The surface at stake on the toxin RelG combines an exposed strand near the N-terminus with a neighboring helical face, where aromatic and aliphatic side chains lie among charged ones. A nanobody covers it, pairing its CDR3 loop with the strand and resting CDR2 against the helices.

The RelG sequence: MNWKIEYNKEAVRNLEKISLSDRNRIFKRISLLKEDPDLGKQLIGPLKGLRSLRIGNYRVIYKKETHIITVIIIAIGHRKNIYKK

The starting nanobody: QVQLQESGGGLVQAGGSLRLSCTTSGFTFSTWGLSWFRQAPGEEREFVGAIYLIVDSTDYADSVKGRFTISRDNAKNTFYLQMNSLKTEDTAVYYCAKSNKYRIGVTASDMDYWGQGTQVTVSS

Computed backbone of the complex, before any changes:
């Protein structure tokens, strides 16, 4: 079963600030979620219900919407900054 | 207002090549991309391929991988579908399409804007 991937507007804006070569690395890793939406680590506490996918020093925050078989990419950023906003 | 117009369809022999164009207007340069679909008589529109501009990447349906290539000419606001090694099974009306959402793994129901289509007929 292949999941759809939808980026929210903030995630697209996050990508636009990242170098093209790093965007490609992140995009390829995100694309794996089409076949394995559980690849990212489940988050706890205030971010419960979300998952975090690691790409080097970058993190992708996403949510699985099982009822529509869709992964929503919420935020993309450097590990130092991603959990602050 | 968003407008999409396909051109370049026609009759071609199996094994031949054809290049389709999709001229775009009426929207600010989308950083996301554009998709190609096709529809054979009596069938639903099926995904052919997409170009994702923000990551400079393309994706293709398994049935066309290695034979079809999507590209863009920024100066002309035009996207291309280069079709090589054509088969009779490739006969269809070809459409370019765009969504208002930022999606990968799309189907026809995800698209918000469609061109009028261009007929491609591959003879044996």

Every complex here is a computed model, so every binding outcome is a prediction rather than a measurement. Residues are numbered sequentially along each chain, not by an antibody scheme. Each step mutates the incumbent, the best design so far.

## Step 1: I104L

What does I104L do in CDR3? Predicted binding stays level, so isoleucine remains. Both isomers make a backbone hydrogen bond to RelG's Ile5 and lean on its Tyr7 and Phe27. Leucine also rests against Ile5, to no evident benefit.

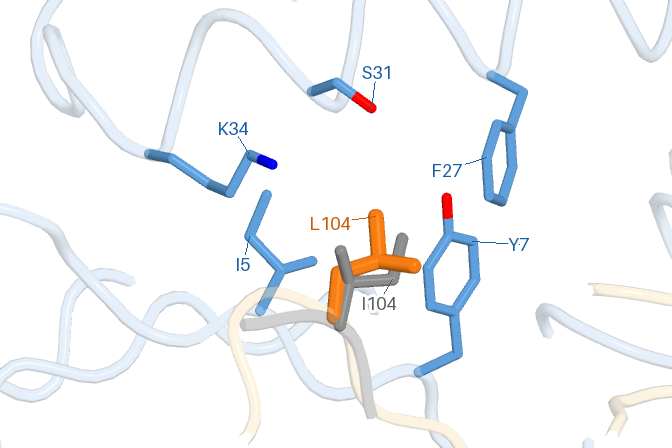
I104L beside RelG's Ile5, Tyr7 and Phe27, with the old side chain gray, the new one orange and target residues blue. Here and below, any dashes link polar atoms that lie close in one sampled model; the text goes by what most predictions agree on, which may be fewer bonds.

## Step 2: K101Y and Y102T

How do K101Y and Y102T fare together? They bring a large predicted loss and are discarded. In CDR3, Lys101 grazes RelG's Glu6, while Tyr102 lies against its Tyr7, Lys9 and Val12. The variant cannot be placed reliably on the target, and neither mutation can be blamed alone.

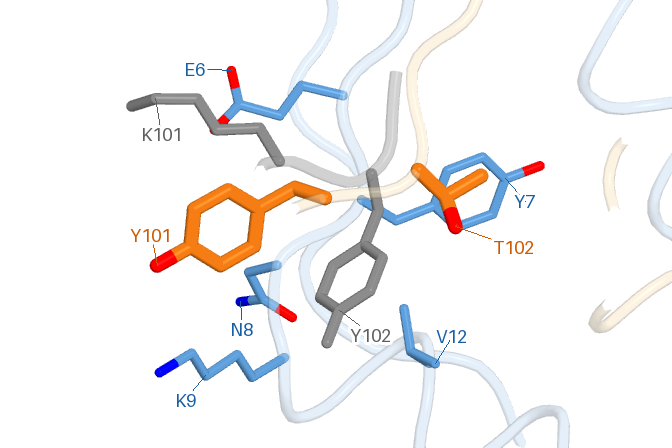
K101Y and Y102T laid onto the earlier design's pose, near RelG's Glu6, Tyr7, Lys9 and Val12.

## Step 3: D110N

What happens when D110N neutralizes a CDR3 charge? It is predicted to diminish binding, so aspartate stays. Asp110 forms a salt bridge with RelG's Lys4, whereas the similarly sized asparagine hardly meets it. The charge is probably what matters.

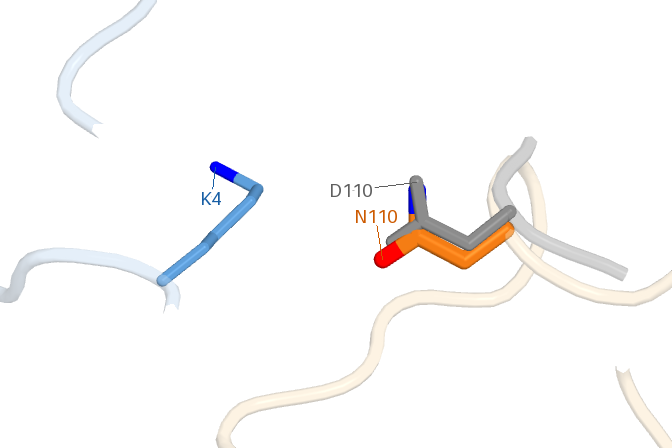
D110N next to RelG's Lys4.

## Step 4: I104T

How does the smaller, more polar side chain of I104T do? It gives a predicted gain, and the variant becomes the incumbent. Threonine keeps the backbone bond to RelG's Ile5 and the contact with Phe27, but lets go of Tyr7. Meanwhile, the binder's Asp59 gains a salt bridge to the target's Lys34. Less bulk may give that pair room to meet.

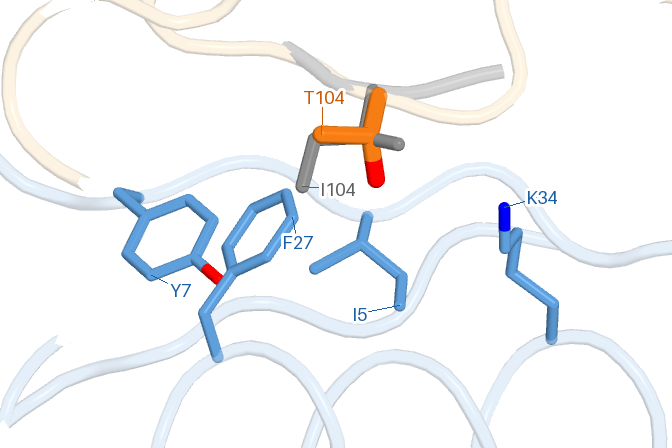
I104T among RelG's Ile5, Tyr7, Phe27 and Lys34.

## Step 5: Y102R

What comes of trading a ring for a charge with Y102R? A predicted loss, which leaves tyrosine in place. Arginine preserves the backbone pairing with RelG's Tyr7, adds a hydrogen bond there and reaches Asn8, but abandons Val12. Covering that nonpolar spot seems worth more than the added polar contacts.

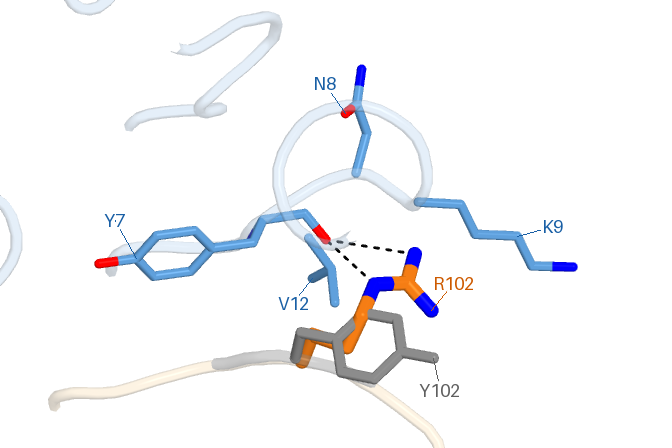
Y102R with RelG's Tyr7, Asn8, Lys9 and Val12.

## Step 6: R103I

What about R103I, next along CDR3? It is predicted to boost binding and is carried forward. Arginine's salt bridge to RelG's Glu6 disappears, and isoleucine instead lies against both Lys4 and Glu6 on the target strand. Its branched shape favors strand conformations, and it removes a positive charge near Lys4. Either effect could outweigh an exposed ion pair.

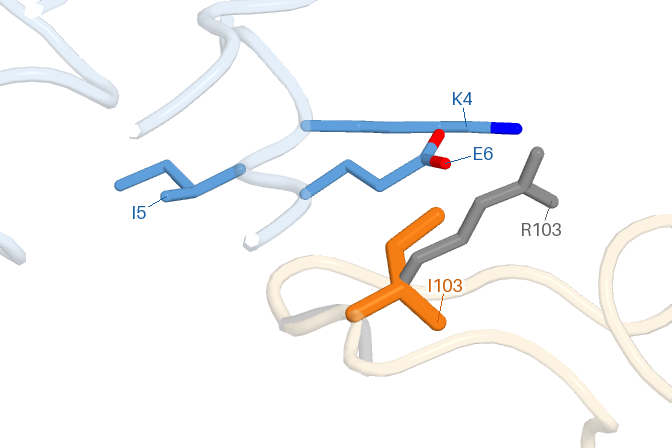
R103I alongside RelG's Lys4, Ile5 and Glu6.

## Step 7: S57M

Does S57M in CDR2 make a difference? Predicted binding is essentially unchanged, and the incumbent stands. Serine touches RelG's Phe27, and methionine extends to Asn24 and Lys28 as well. The extra contact may only repay the cost of ordering a flexible side chain.

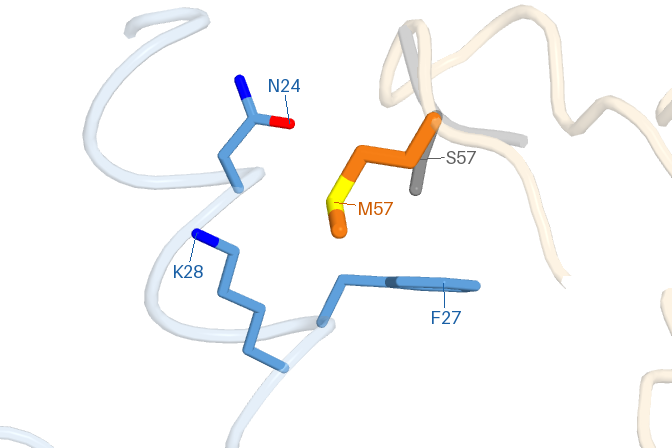
S57M near RelG's Asn24, Phe27 and Lys28.

## Step 8: W32L and S109D

What follows from pairing W32L in CDR1 with S109D in CDR3? The predicted loss is large, and neither is kept. Trp32 sits against RelG's Tyr7 and Ser109 brushes its Lys4, but neither replacement holds a consistent contact. The binder's Tyr102 also slips off the target's Lys9. Losing the broad tryptophan ring is a plausible cause, though it is not tested alone.

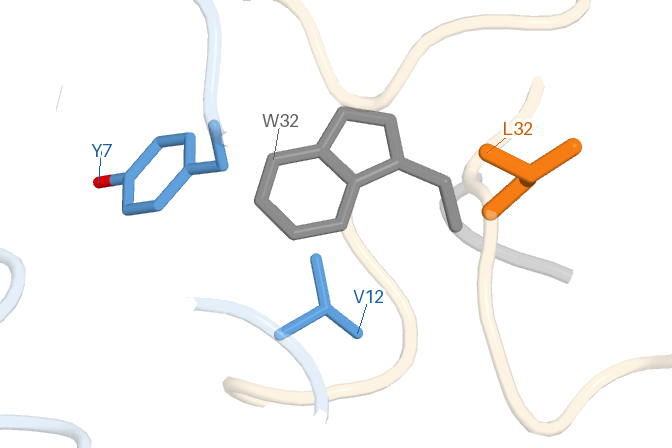
W32L beside RelG's Tyr7 and Val12.

## Step 9: D59E and I103F

How does the interface take the larger side chains of D59E and I103F? Together they are predicted to diminish binding, so both are dropped. Glutamate in CDR2 still bridges to RelG's Lys34, and phenylalanine still covers its Lys4 and Glu6. The binder's Ser57 even gains a hydrogen bond to the target's Asn24. The contacts leave this loss unexplained.

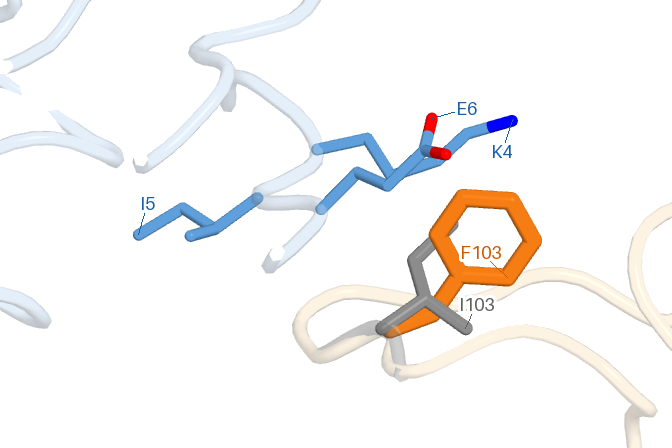
I103F alongside RelG's Lys4, Ile5 and Glu6.

## Step 10: T104F

What if T104F brings a ring to the target's aromatics? The result is a steep predicted loss, and threonine stays. Phenylalanine keeps the bond to RelG's Ile5 and touches Tyr7 as well as Phe27. In CDR2, however, Tyr52 loses the target's Phe27, and Val55 loses its hold on Arg23 and Asn24. Bulk in one loop appears to pry the other off the helix.

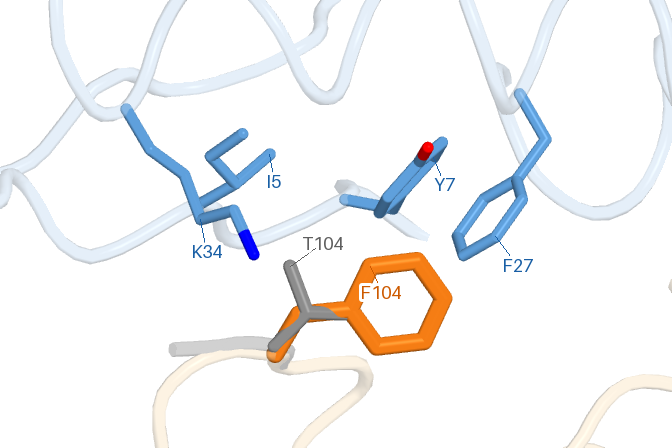
T104F among RelG's Ile5, Tyr7, Phe27 and Lys34.

## Step 11: D56N

Does removing a CDR2 charge with D56N matter? The prediction hardly moves, so aspartate is retained. Either residue rests on RelG's Leu20. Unlike the binder's Asp110, this aspartate has no salt bridge with the target to lose, which may explain the tolerance.

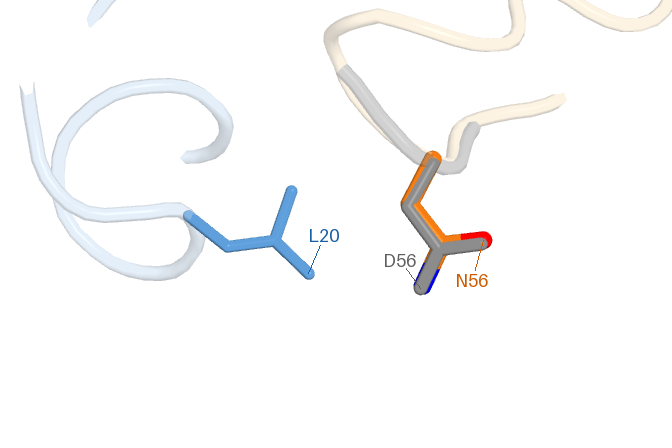
D56N next to RelG's Leu20.

## Step 12: D59W and K101W

What do D59W and K101W do as a pair? They are predicted to diminish binding sharply and are set aside. The incumbent's Asp59 pairs with RelG's Lys34, and its Lys101 lies against the target's Glu6. Tryptophans remove both complementary charges and add bulk, but the variant has no dependable modeled position from which to read new contacts.

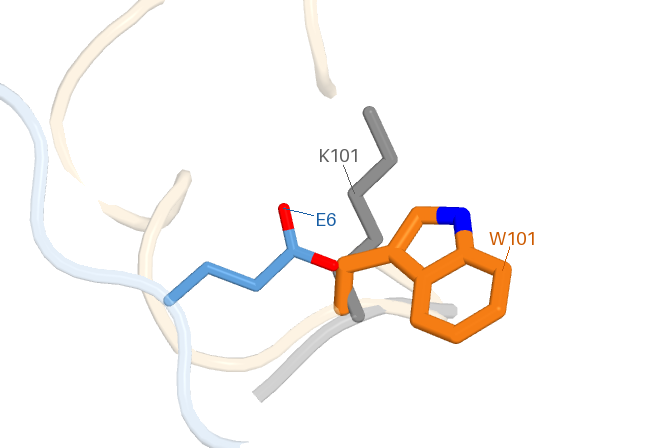
K101W laid onto the earlier design's pose, near RelG's Glu6.

## Step 13: S57N

Where does the amide of S57N lead? To about the same predicted binding, with no change of incumbent. Asparagine touches RelG's Phe27 just as serine does. The binder's Asp56 picks up a backbone hydrogen bond to the target's Asn24, apparently too little to matter.

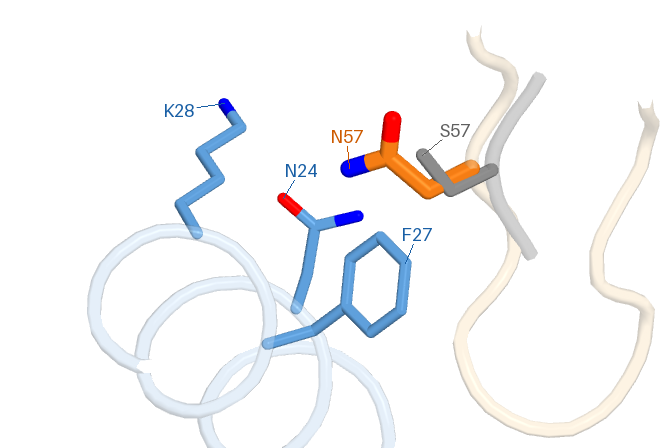
S57N near RelG's Asn24, Phe27 and Lys28.

## Step 14: S57D and Y102F

What is the effect of combining S57D with Y102F? A predicted gain, and both join the incumbent. Asp57 stays against RelG's Phe27 and adds a salt bridge to Lys28, which methionine and asparagine cannot offer. Phe102, lacking the hydroxyl, keeps the target's Tyr7 and Val12 while trading Lys9 for Phe27.

Elsewhere in the binder, Lys101 gains a salt bridge to RelG's Glu6 and Asp56 a backbone bond to its Asn24, while Trp32 and Ile54 lose touch with the target's Tyr7 and Glu16, respectively. Charge pairing and nonpolar packing may both help, but the credit cannot be divided.

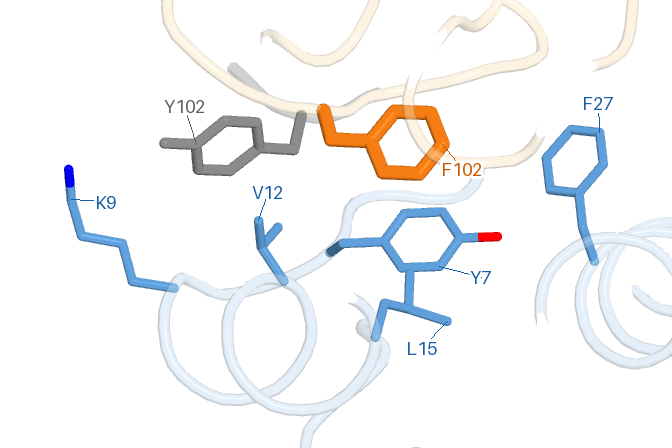
Y102F among RelG's Tyr7, Lys9, Val12, Leu15 and Phe27.

## Step 15: I54W and F102A

What if I54W and F102A shift bulk from CDR3 to CDR2? A heavy predicted loss rules the pair out. Alanine keeps only the backbone bond to RelG's Tyr7. Tryptophan takes up the target's Tyr7 and Val12, but gives up isoleucine's contacts with Leu15 and Arg23. The binder's Tyr52 and Val55 also lose helix contacts, suggesting that CDR2 is displaced.

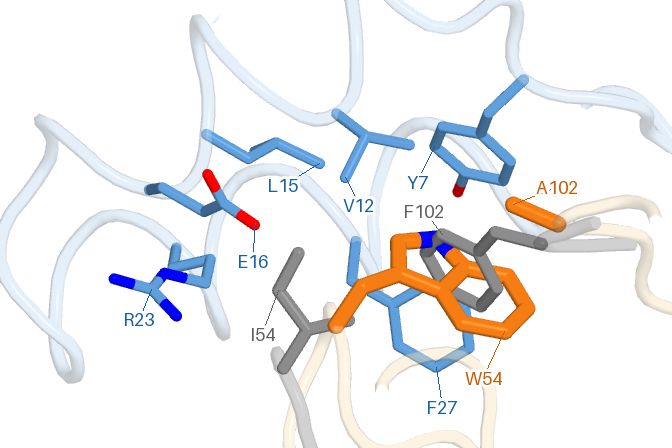
I54W and F102A with RelG's Tyr7, Val12, Leu15, Arg23 and Phe27.

## Step 16: F102L

How does the aliphatic side chain of F102L compare with the ring? It is predicted to diminish binding, so phenylalanine stays. Leucine holds on to RelG's Tyr7 and Val12 but misses Phe27. Taken with the arginine result, this suggests that a broad aromatic ring fills the site best.

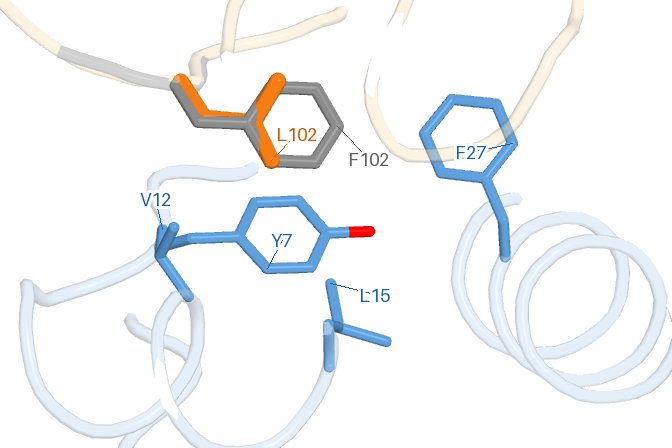
F102L beside RelG's Tyr7, Val12, Leu15 and Phe27.

## Step 17: K101N

What does K101N do on its own? It causes a large predicted loss, and lysine is kept. Lys101 lies against RelG's Glu6 and forms a salt bridge with it, which a short, neutral asparagine cannot do. The variant's placement is too uncertain to confirm that explanation, though the same uncertainty attends both earlier pairs that replace this lysine.

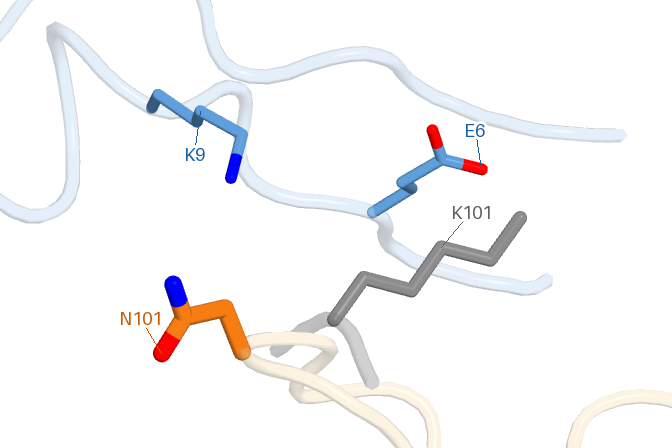
K101N laid onto the earlier design's pose, near RelG's Glu6 and Lys9.

## Step 18: T104R

How does the long, positive side chain of T104R fare? It is predicted to diminish binding greatly and is not adopted. The contacts with RelG's Ile5 and Phe27 survive, but arginine sits close to its Lys34. The binder's Asp59 loses its bridge to that lysine, and Lys101 no longer rests against the target's Glu6. Repulsion and crowding are both likely contributors.

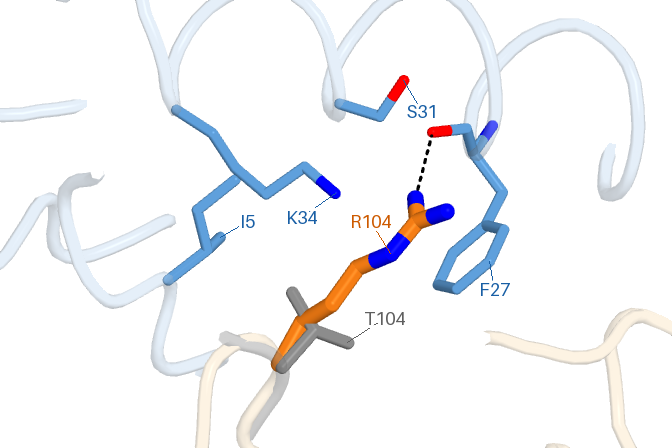
T104R among RelG's Ile5, Phe27, Ser31 and Lys34.

## What RelG wants from a binder

The best design is the incumbent from step 14, carrying S57D, Y102F, R103I and I104T. It shows a large predicted gain over the start, with a confidently modeled interface.

Its sequence: QVQLQESGGGLVQAGGSLRLSCTTSGFTFSTWGLSWFRQAPGEEREFVGAIYLIVDDTDYADSVKGRFTISRDNAKNTFYLQMNSLKTEDTAVYYCAKSNKFITGVTASDMDYWGQGTQVTVSS

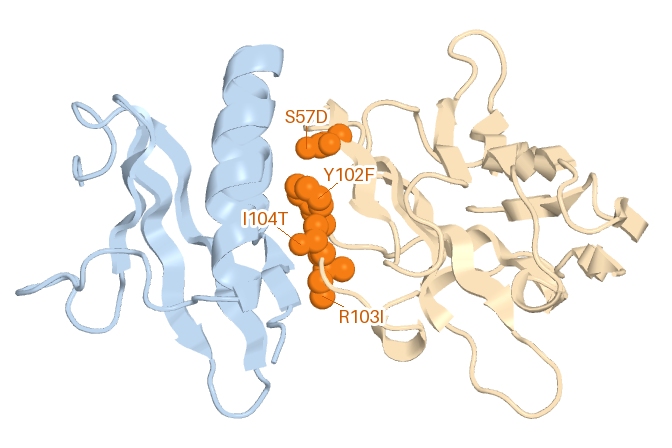
The whole final complex, with RelG pale blue, the nanobody pale orange and side chains that differ from the start as orange spheres.

The predictions favor a CDR3 whose backbone, at positions 102 and 104, pairs with RelG's Tyr7 and Ile5. Along that loop they prefer lysine at 101, an aromatic ring at 102, a branched nonpolar isoleucine at 103 and a compact threonine at 104. The binder's Tyr52, Ile54 and Val55 supply largely nonpolar cover for the helices, and its Trp32 looks worth keeping, though the evidence comes from a double mutation.

Around this core, the favored design sets aspartates at 57, 59 and 110 opposite RelG's Lys28, Lys34 and Lys4, with only the charge at 110 tested alone. The changes to avoid are replacing the binder's Lys101, neutralizing its Asp110, removing the ring at 102, and putting a large or positive side chain at 104. Extra contact is no guarantee of a predicted gain, especially when it costs a neighboring loop its grip.